The target is a MoaD/ThiS family protein from Aquabacterium sp.

Target sequence: MKITVRYFAQVRELLGPGEDLHWLADATDVPATVGELRQWLIGRSPQHAQALDASLPLRAACNQLMCSAQEPLPGGAEIAFFPPVTGG

Starting minibinder: GDEEIEKMVREIFKLTKKSGGEDLNKDQKKTLKDIGKKYPEYAKVVKEAYEWLFLVVKYNKGGSEDDLEDQAQTIVQIVKNSYKQQLKNQ

Predicted complex (target, then binder):
């Protein structure tokens, strides 16, 4: 399974523009949702944990449509993470 | 439709680039309000689009124009797709 991740604004500054992720067909730790993907990324490095910290109200998009953490991950999806928006 | 939304988001993008990632002054706030009046069907998304574009510009200091444009293009598409999805659910 392949997922393309894109990072925006402050997240991009910390982690770069994005990552290409690949899981083998027999992998047992493959994230099934956008929320599970975020947790999987948090476990990758201290920098990921800082940028994607579970307490941050980040926004996500799946294939350029804003989505919730419960959004399923289809193979080949592009997942974008945006920093919290604190308007006004 | 889609062409109007893209035009609106691009006008907001120009405004945020002009502010250089800093808070809008009084004249710039009026310009943002006027954009919302120019596109009344999309007024609800103007604030959200501004907030994203503001953060993109703010955190692209020292970055390339291509990197900034890449992020802005994604925001244009997200706003367009979100509006279409809302129409489909009506």
């Amino acid at each position: 399974m392949k997922i393309t991740v894109r990072y925006f604004a402050q997240v991009r500054e910390l982690l770069g523009p994005g990552e290409d992720l690949h899981w083998l067909a027999d992998a047992t730790d493959v994230p099934a949702t956008v929320g599970e993907l975020r947790q999987w990324l948090i476990g990758r490095s201290p920098q990921h944990a800082q940028a994607l910290d579970a307490s941050l109200p980040l926004r996500a998009a799946c294939n350029q449509l804003m989505c919730s953490a419960q959004e399923p991950l289809p193979g080949g999806a592009e997942i974008a993470f945006f920093p919290p928006v604190t308007g006004g | 439709g889609d062409e109007e939304i893209e035009k609106m988001v691009r006008e907001i993008f120009k405004l945020t680039k002009k502010s250089g990632g800093e808070d809008l002054n009084k004249d710039q706030k009026k310009t943002l309000k006027d954009i919302g009046k120019k596109y009344p069907e999309y007024a609800k998304v103007v604030k959200e689009a501004y907030e994203w574009l503001f953060l993109v510009v703010k955190y692209n200091k020292g970055g390339s124009e291509d990197d900034l444009e890449d992020q802005a293009q994604t925001i244009v598409q997200i706003v367009k797709n979100s509006y279409k999805q809302q129409l489909k659910n009506q």

Every structure and outcome here is computed, and no binding has been measured.

We begin with W52L+Q85R, which is predicted to be beneficial. On the binder's third helix, Trp52 lies against the target's Met66, while the smaller leucine meets target Phe82. On the fourth helix, Arg85 keeps glutamine's contact with target Leu65 and adds a hydrogen bond to the Met66 backbone. Either could help, and both swaps carry forward.

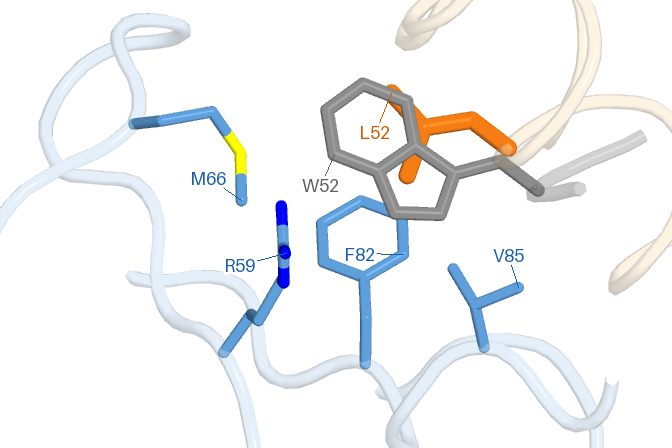
W52L beside target Arg59, Met66, Phe82 and Val85, with the old side chain gray, the new one orange and the target's residues blue. Each close-up shows one of several predicted models, with close polar atoms joined by dashes; the text follows the consensus of the predictions, so the two can differ.

Next comes L55T+N81T+R85Y, and the calculation disfavors it. Binder Leu55, on the third helix, covers the target's Pro83 and Val85, but the shorter threonine reaches only Pro83. Thr81 and Tyr85 still touch the target, yet give up hydrogen bonds to its backbone at Gln64 and Met66. We keep the first design.

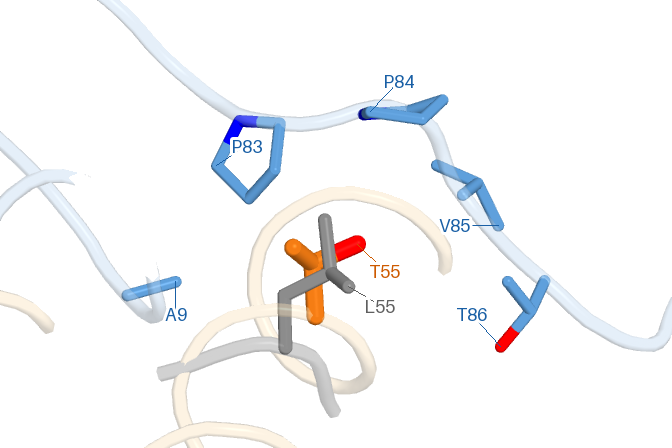
L55T with target Ala9 and Pro83 through Thr86.

D67G+Q77Y+R85V is predicted to be deleterious. Glycine on the binder's fourth helix removes Asp67's salt bridge to target Arg12, and valine cannot make Arg85's backbone hydrogen bond. Tyr77 simply takes over the contact with target Gln64. The lost polar links probably explain the setback.

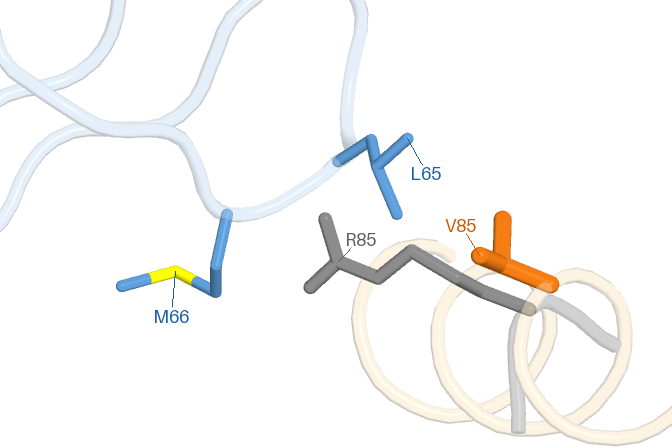
R85V with target Leu65 and Met66.

The calculation strongly disfavors L55H+K58Q+T74D. Binder His55 adds hydrogen bonds to the target backbone at Pro84 and Thr86, Asp74 turns a hydrogen bond with target Arg6 into a salt bridge, and position 58 has no lasting contact either way. These gains don't explain the result, though placing polar groups beside the target's greasy Val85 and Phe8 may be costly.

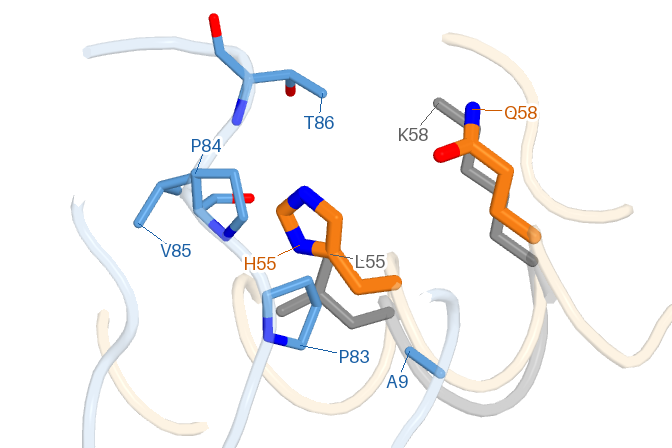
L55H+K58Q with target Ala9 and Pro83 through Thr86.

With L52E+L55D+D67N, the predicted effect is deleterious. Binder Glu52 leaves target Phe82 for a salt bridge with Arg59, and Asp55 only grazes the loop that leucine covered. Asn67 reduces the salt bridge with target Arg12 to a hydrogen bond. Charged side chains seem poor substitutes for these leucines.

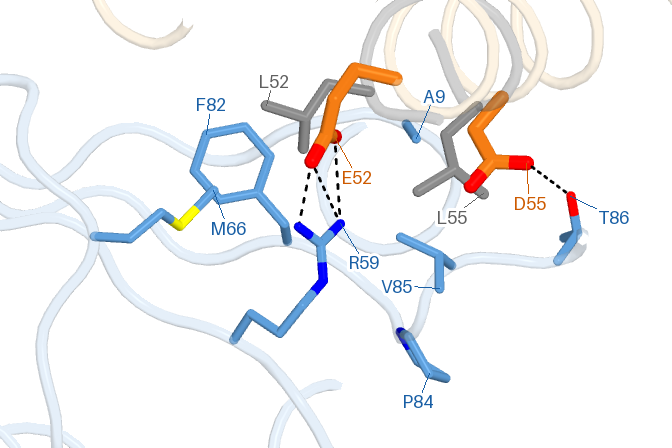
L55D+L52E with target Ala9, Arg59, Met66, Phe82 and Pro84 through Thr86.

V56F+D70Q+Q77S is predicted to be strongly deleterious. The binder can no longer be placed reliably on the target, so we cannot read new contacts. Beforehand, its Val56 skims target Phe8 and Ala9, Asp70 pairs with Arg6 and Arg12, and Gln77 rests against Gln64. Crowding by phenylalanine or the lost charge could be responsible.

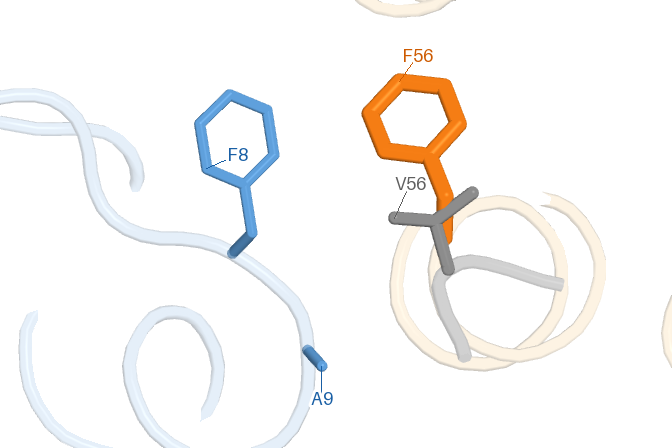
V56F with target Phe8 and Ala9.

Now take F54Q+L55P+K58H, which the calculation favors. Binder positions 54 and 58, previously without lasting contacts, engage the target's tail: Gln54 lies against Val85 and hydrogen-bonds to Thr86, including its backbone, while His58 rests on Thr86. Pro55 keeps a nonpolar contact with Val85, and binder Glu51 gains a salt bridge to target Arg59. This becomes the best design so far.

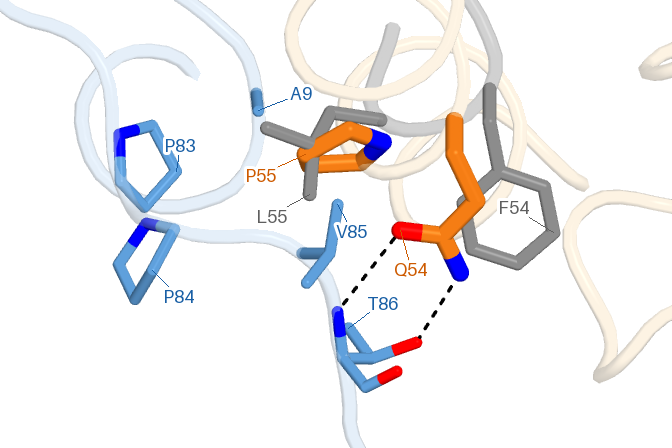
L55P+F54Q with target Ala9 and Pro83 through Thr86.

H58K+I78M is disfavored in the calculation. Binder Lys58 trades histidine's packing against target Thr86 for a hydrogen bond. Met78, on the fourth helix, meets the same target residues as isoleucine: Gln64, Met66 and Phe82. Elsewhere, binder Glu51, Leu52 and Pro55 each lose a contact, suggesting a disturbed fit.

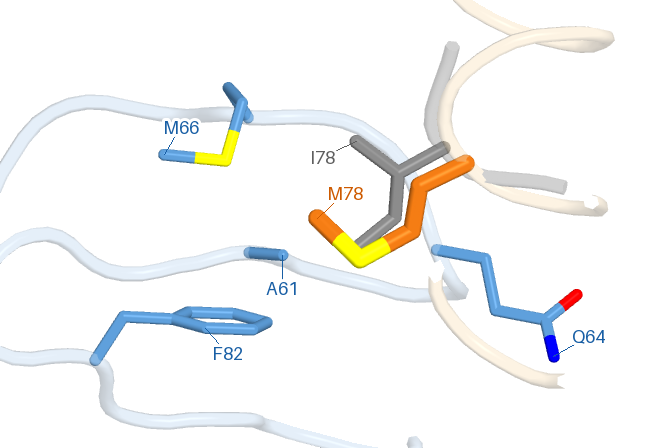
I78M with target Ala61, Gln64, Met66 and Phe82.

For L52W+D70E+R85Q, the prediction is strongly deleterious. Restoring the binder's tryptophan adds contact with target Arg59, but restoring glutamine forfeits the hydrogen bond to the Met66 backbone. Glu70 preserves the salt bridge to target Arg12. Several contacts with target Thr86 disappear, perhaps because the bulky ring shifts the third helix.

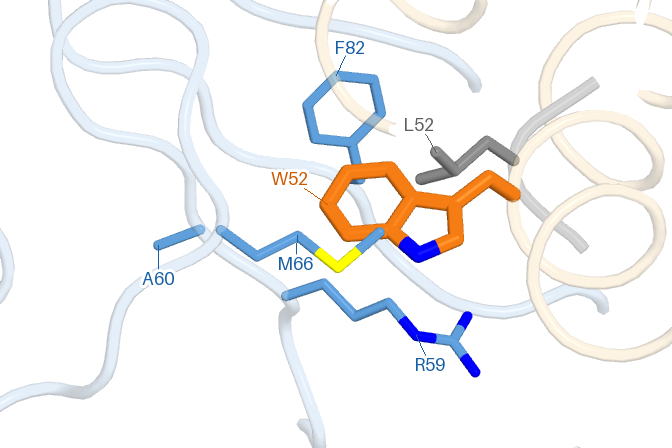
L52W with target Arg59, Ala60, Met66 and Phe82.

The calculation favors S19A+V56I+S82Q. Binder Ile56, one carbon larger than valine, settles against target Phe8 and Ala9. Gln82 reaches farther than serine, touching target Met66 and hydrogen-bonding to its backbone. Position 19, on the first helix, stays out of the interface. The longer side chains plausibly fill gaps, and we carry all three swaps forward.

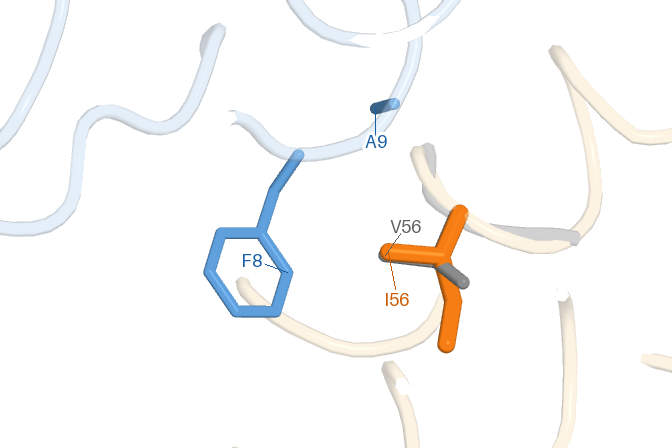
V56I with target Phe8 and Ala9.

H58K+D70E+I78L comes out as strongly deleterious in the prediction. Binder Lys58 again replaces packing with a hydrogen bond to target Thr86. Glu70 adds target Arg6 as a partner, and Leu78 adds Leu65, while binder Asp23 loses a hydrogen bond to the target's Gly88 backbone. The contacts hardly account for so large a drop.

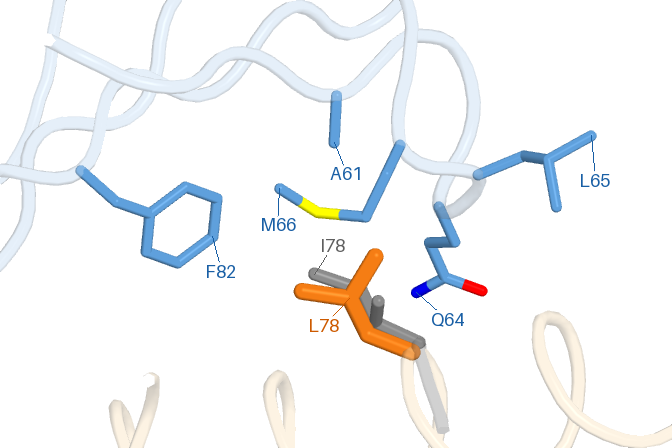
I78L with target Ala61, Gln64, Leu65, Met66 and Phe82.

The single swap E48W is strongly disfavored by the calculation. Glu48, on the binder's third helix, forms a salt bridge with target Arg59, whereas tryptophan leans against Arg59 and Met66. The cause could be the missing charge, the added bulk, or both.

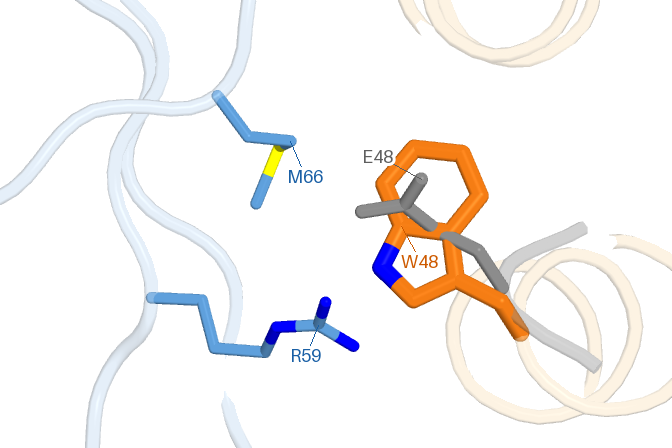
E48W with target Arg59 and Met66.

D23P+E48L+Q77N is predicted to be beneficial. Binder Leu48 also abandons the salt bridge, and makes a nonpolar contact with target Met66. Pro23, in a binder loop, stays against target Gly87 but loses the hydrogen bond to Gly88, and Asn77 draws back from target Gln64. So the charge at 48 is dispensable here, which points toward bulk as tryptophan's problem. This is now the best design so far.

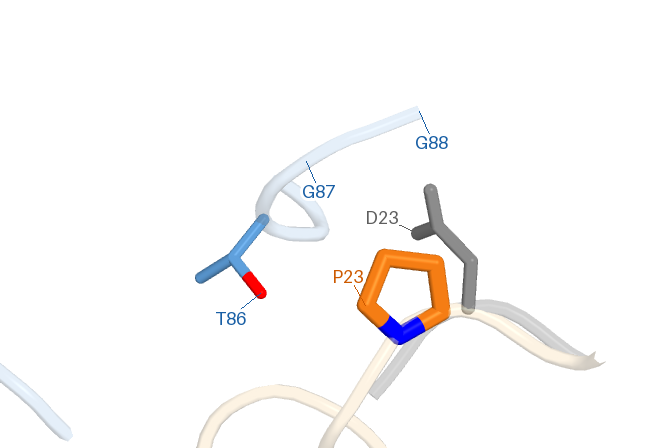
D23P with target Thr86, Gly87 and Gly88.

On its own, D70E is predicted to be neutral. Either acid on the binder's fourth helix pairs with target Arg12, so the charge seems to matter more than the length. That suggests the earlier designs containing Glu70 suffer from their other swaps. We keep aspartate.

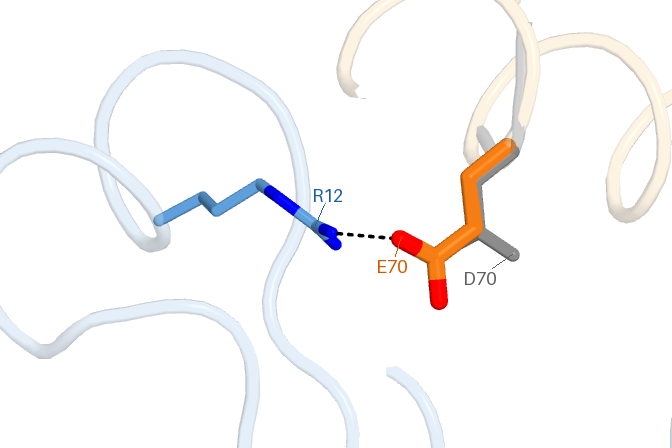
D70E with target Arg12.

Then we have V45F, and its predicted effect is beneficial. Neither side chain at this position on the binder's third helix stays in touch with the target, although binder Pro55 regains contact with target Val85. The benefit may be indirect, through the binder's own packing, but the contacts can't establish that. Phe45 carries forward.

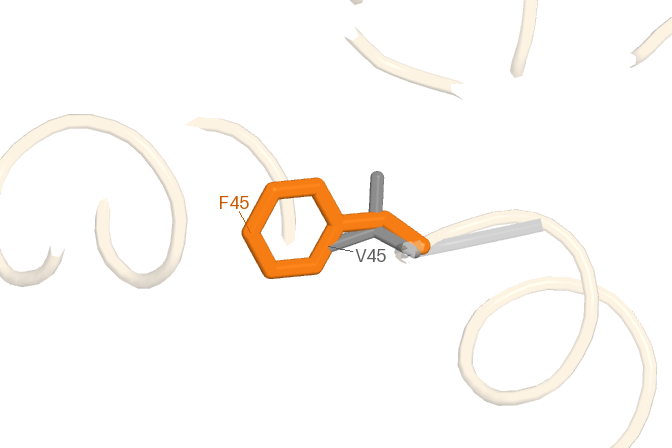
V45F, with no target residue close enough to be drawn.

The calculation disfavors I78L by itself. Binder Leu78 meets target Gln64, Met66 and Phe82, just as isoleucine does. Nearby binder residues gain contacts, but Ile56 loses target Ala9 and His58 loses its hydrogen bond to Thr86. Since methionine also appears in a disfavored design, isoleucine's branching close to the backbone may suit this surface best.

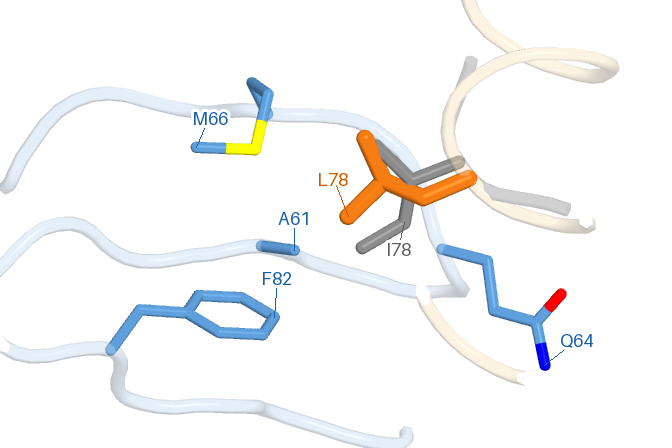
I78L with target Ala61, Gln64, Met66 and Phe82.

L48T+E51Y+Q54P is predicted to be strongly deleterious. Binder Thr48 loses target Met66, and Tyr51 stays against target Arg59 but gives up the salt bridge and the contact with Val85. Pro54 cannot make glutamine's hydrogen bonds to target Thr86. Each swap removes an interaction from the third helix, so we can't single one out.

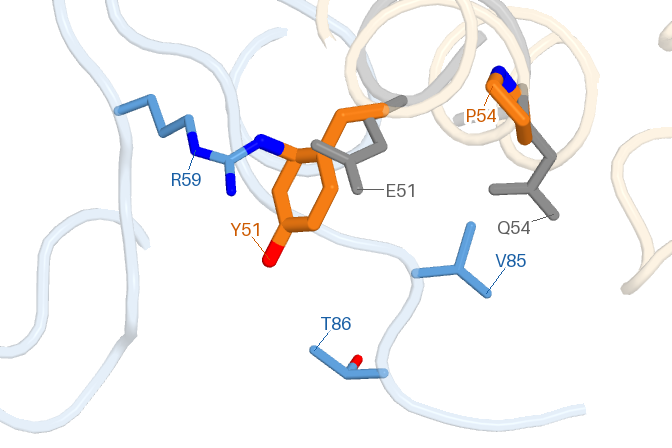
E51Y+Q54P with target Arg59, Val85 and Thr86.

The best design overall is the one completed by V45F, and the calculation strongly favors it over the start, with a confidently predicted interface. It carries S19A+D23P+V45F+E48L+W52L+F54Q+L55P+V56I+K58H+Q77N+S82Q+Q85R.

Final sequence: GDEEIEKMVREIFKLTKKAGGEPLNKDQKKTLKDIGKKYPEYAKFVKLAYELLQPIVHYNKGGSEDDLEDQAQTIVNIVKNQYKRQLKNQ

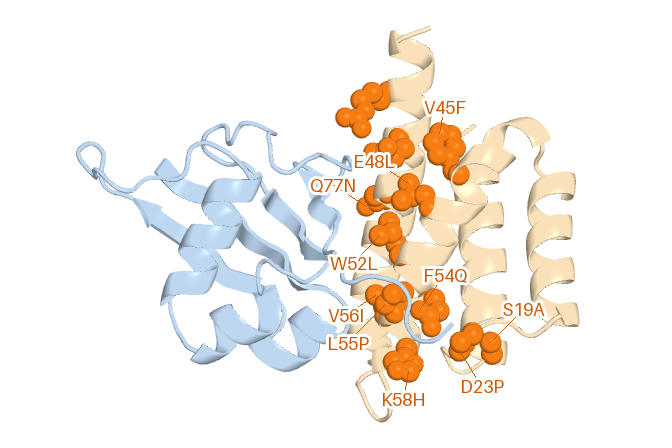
The final complex, with the target pale blue, the binder pale orange and the side chains that differ from the start as orange spheres.

So what does this target want? The predictions favor medium-sized nonpolar side chains at the center: binder Leu48, Leu52 and Ile78 around target Met66 and Phe82, and Ile56 against Phe8 and Ala9. Along the target's tail, they favor binder Pro55 at Val85, with Gln54 and His58 hydrogen-bonding to Thr86. Phe45 is favored even without direct contact.

Around that center, the favored designs place acids at binder positions 67 and 70 facing target Arg12, and at 51 facing Arg59. Binder Asn81, Gln82 and Arg85 supply hydrogen bonds to the target's backbone at Gln64 and Met66. The binder's Tyr59 and Gln71 hydrogen-bond to target Gln10 and Ala9, though neither is ever varied.

The clearest predicted things to avoid are tryptophan at binder position 48 and leucine at 78, each tested alone. Less certainly, because they come with other swaps, the predictions argue against large aromatics at 52 and 56, polar side chains at 55, lysine in place of His58, and losing the acids or Arg85. More contacts alone do not assure a better predicted design.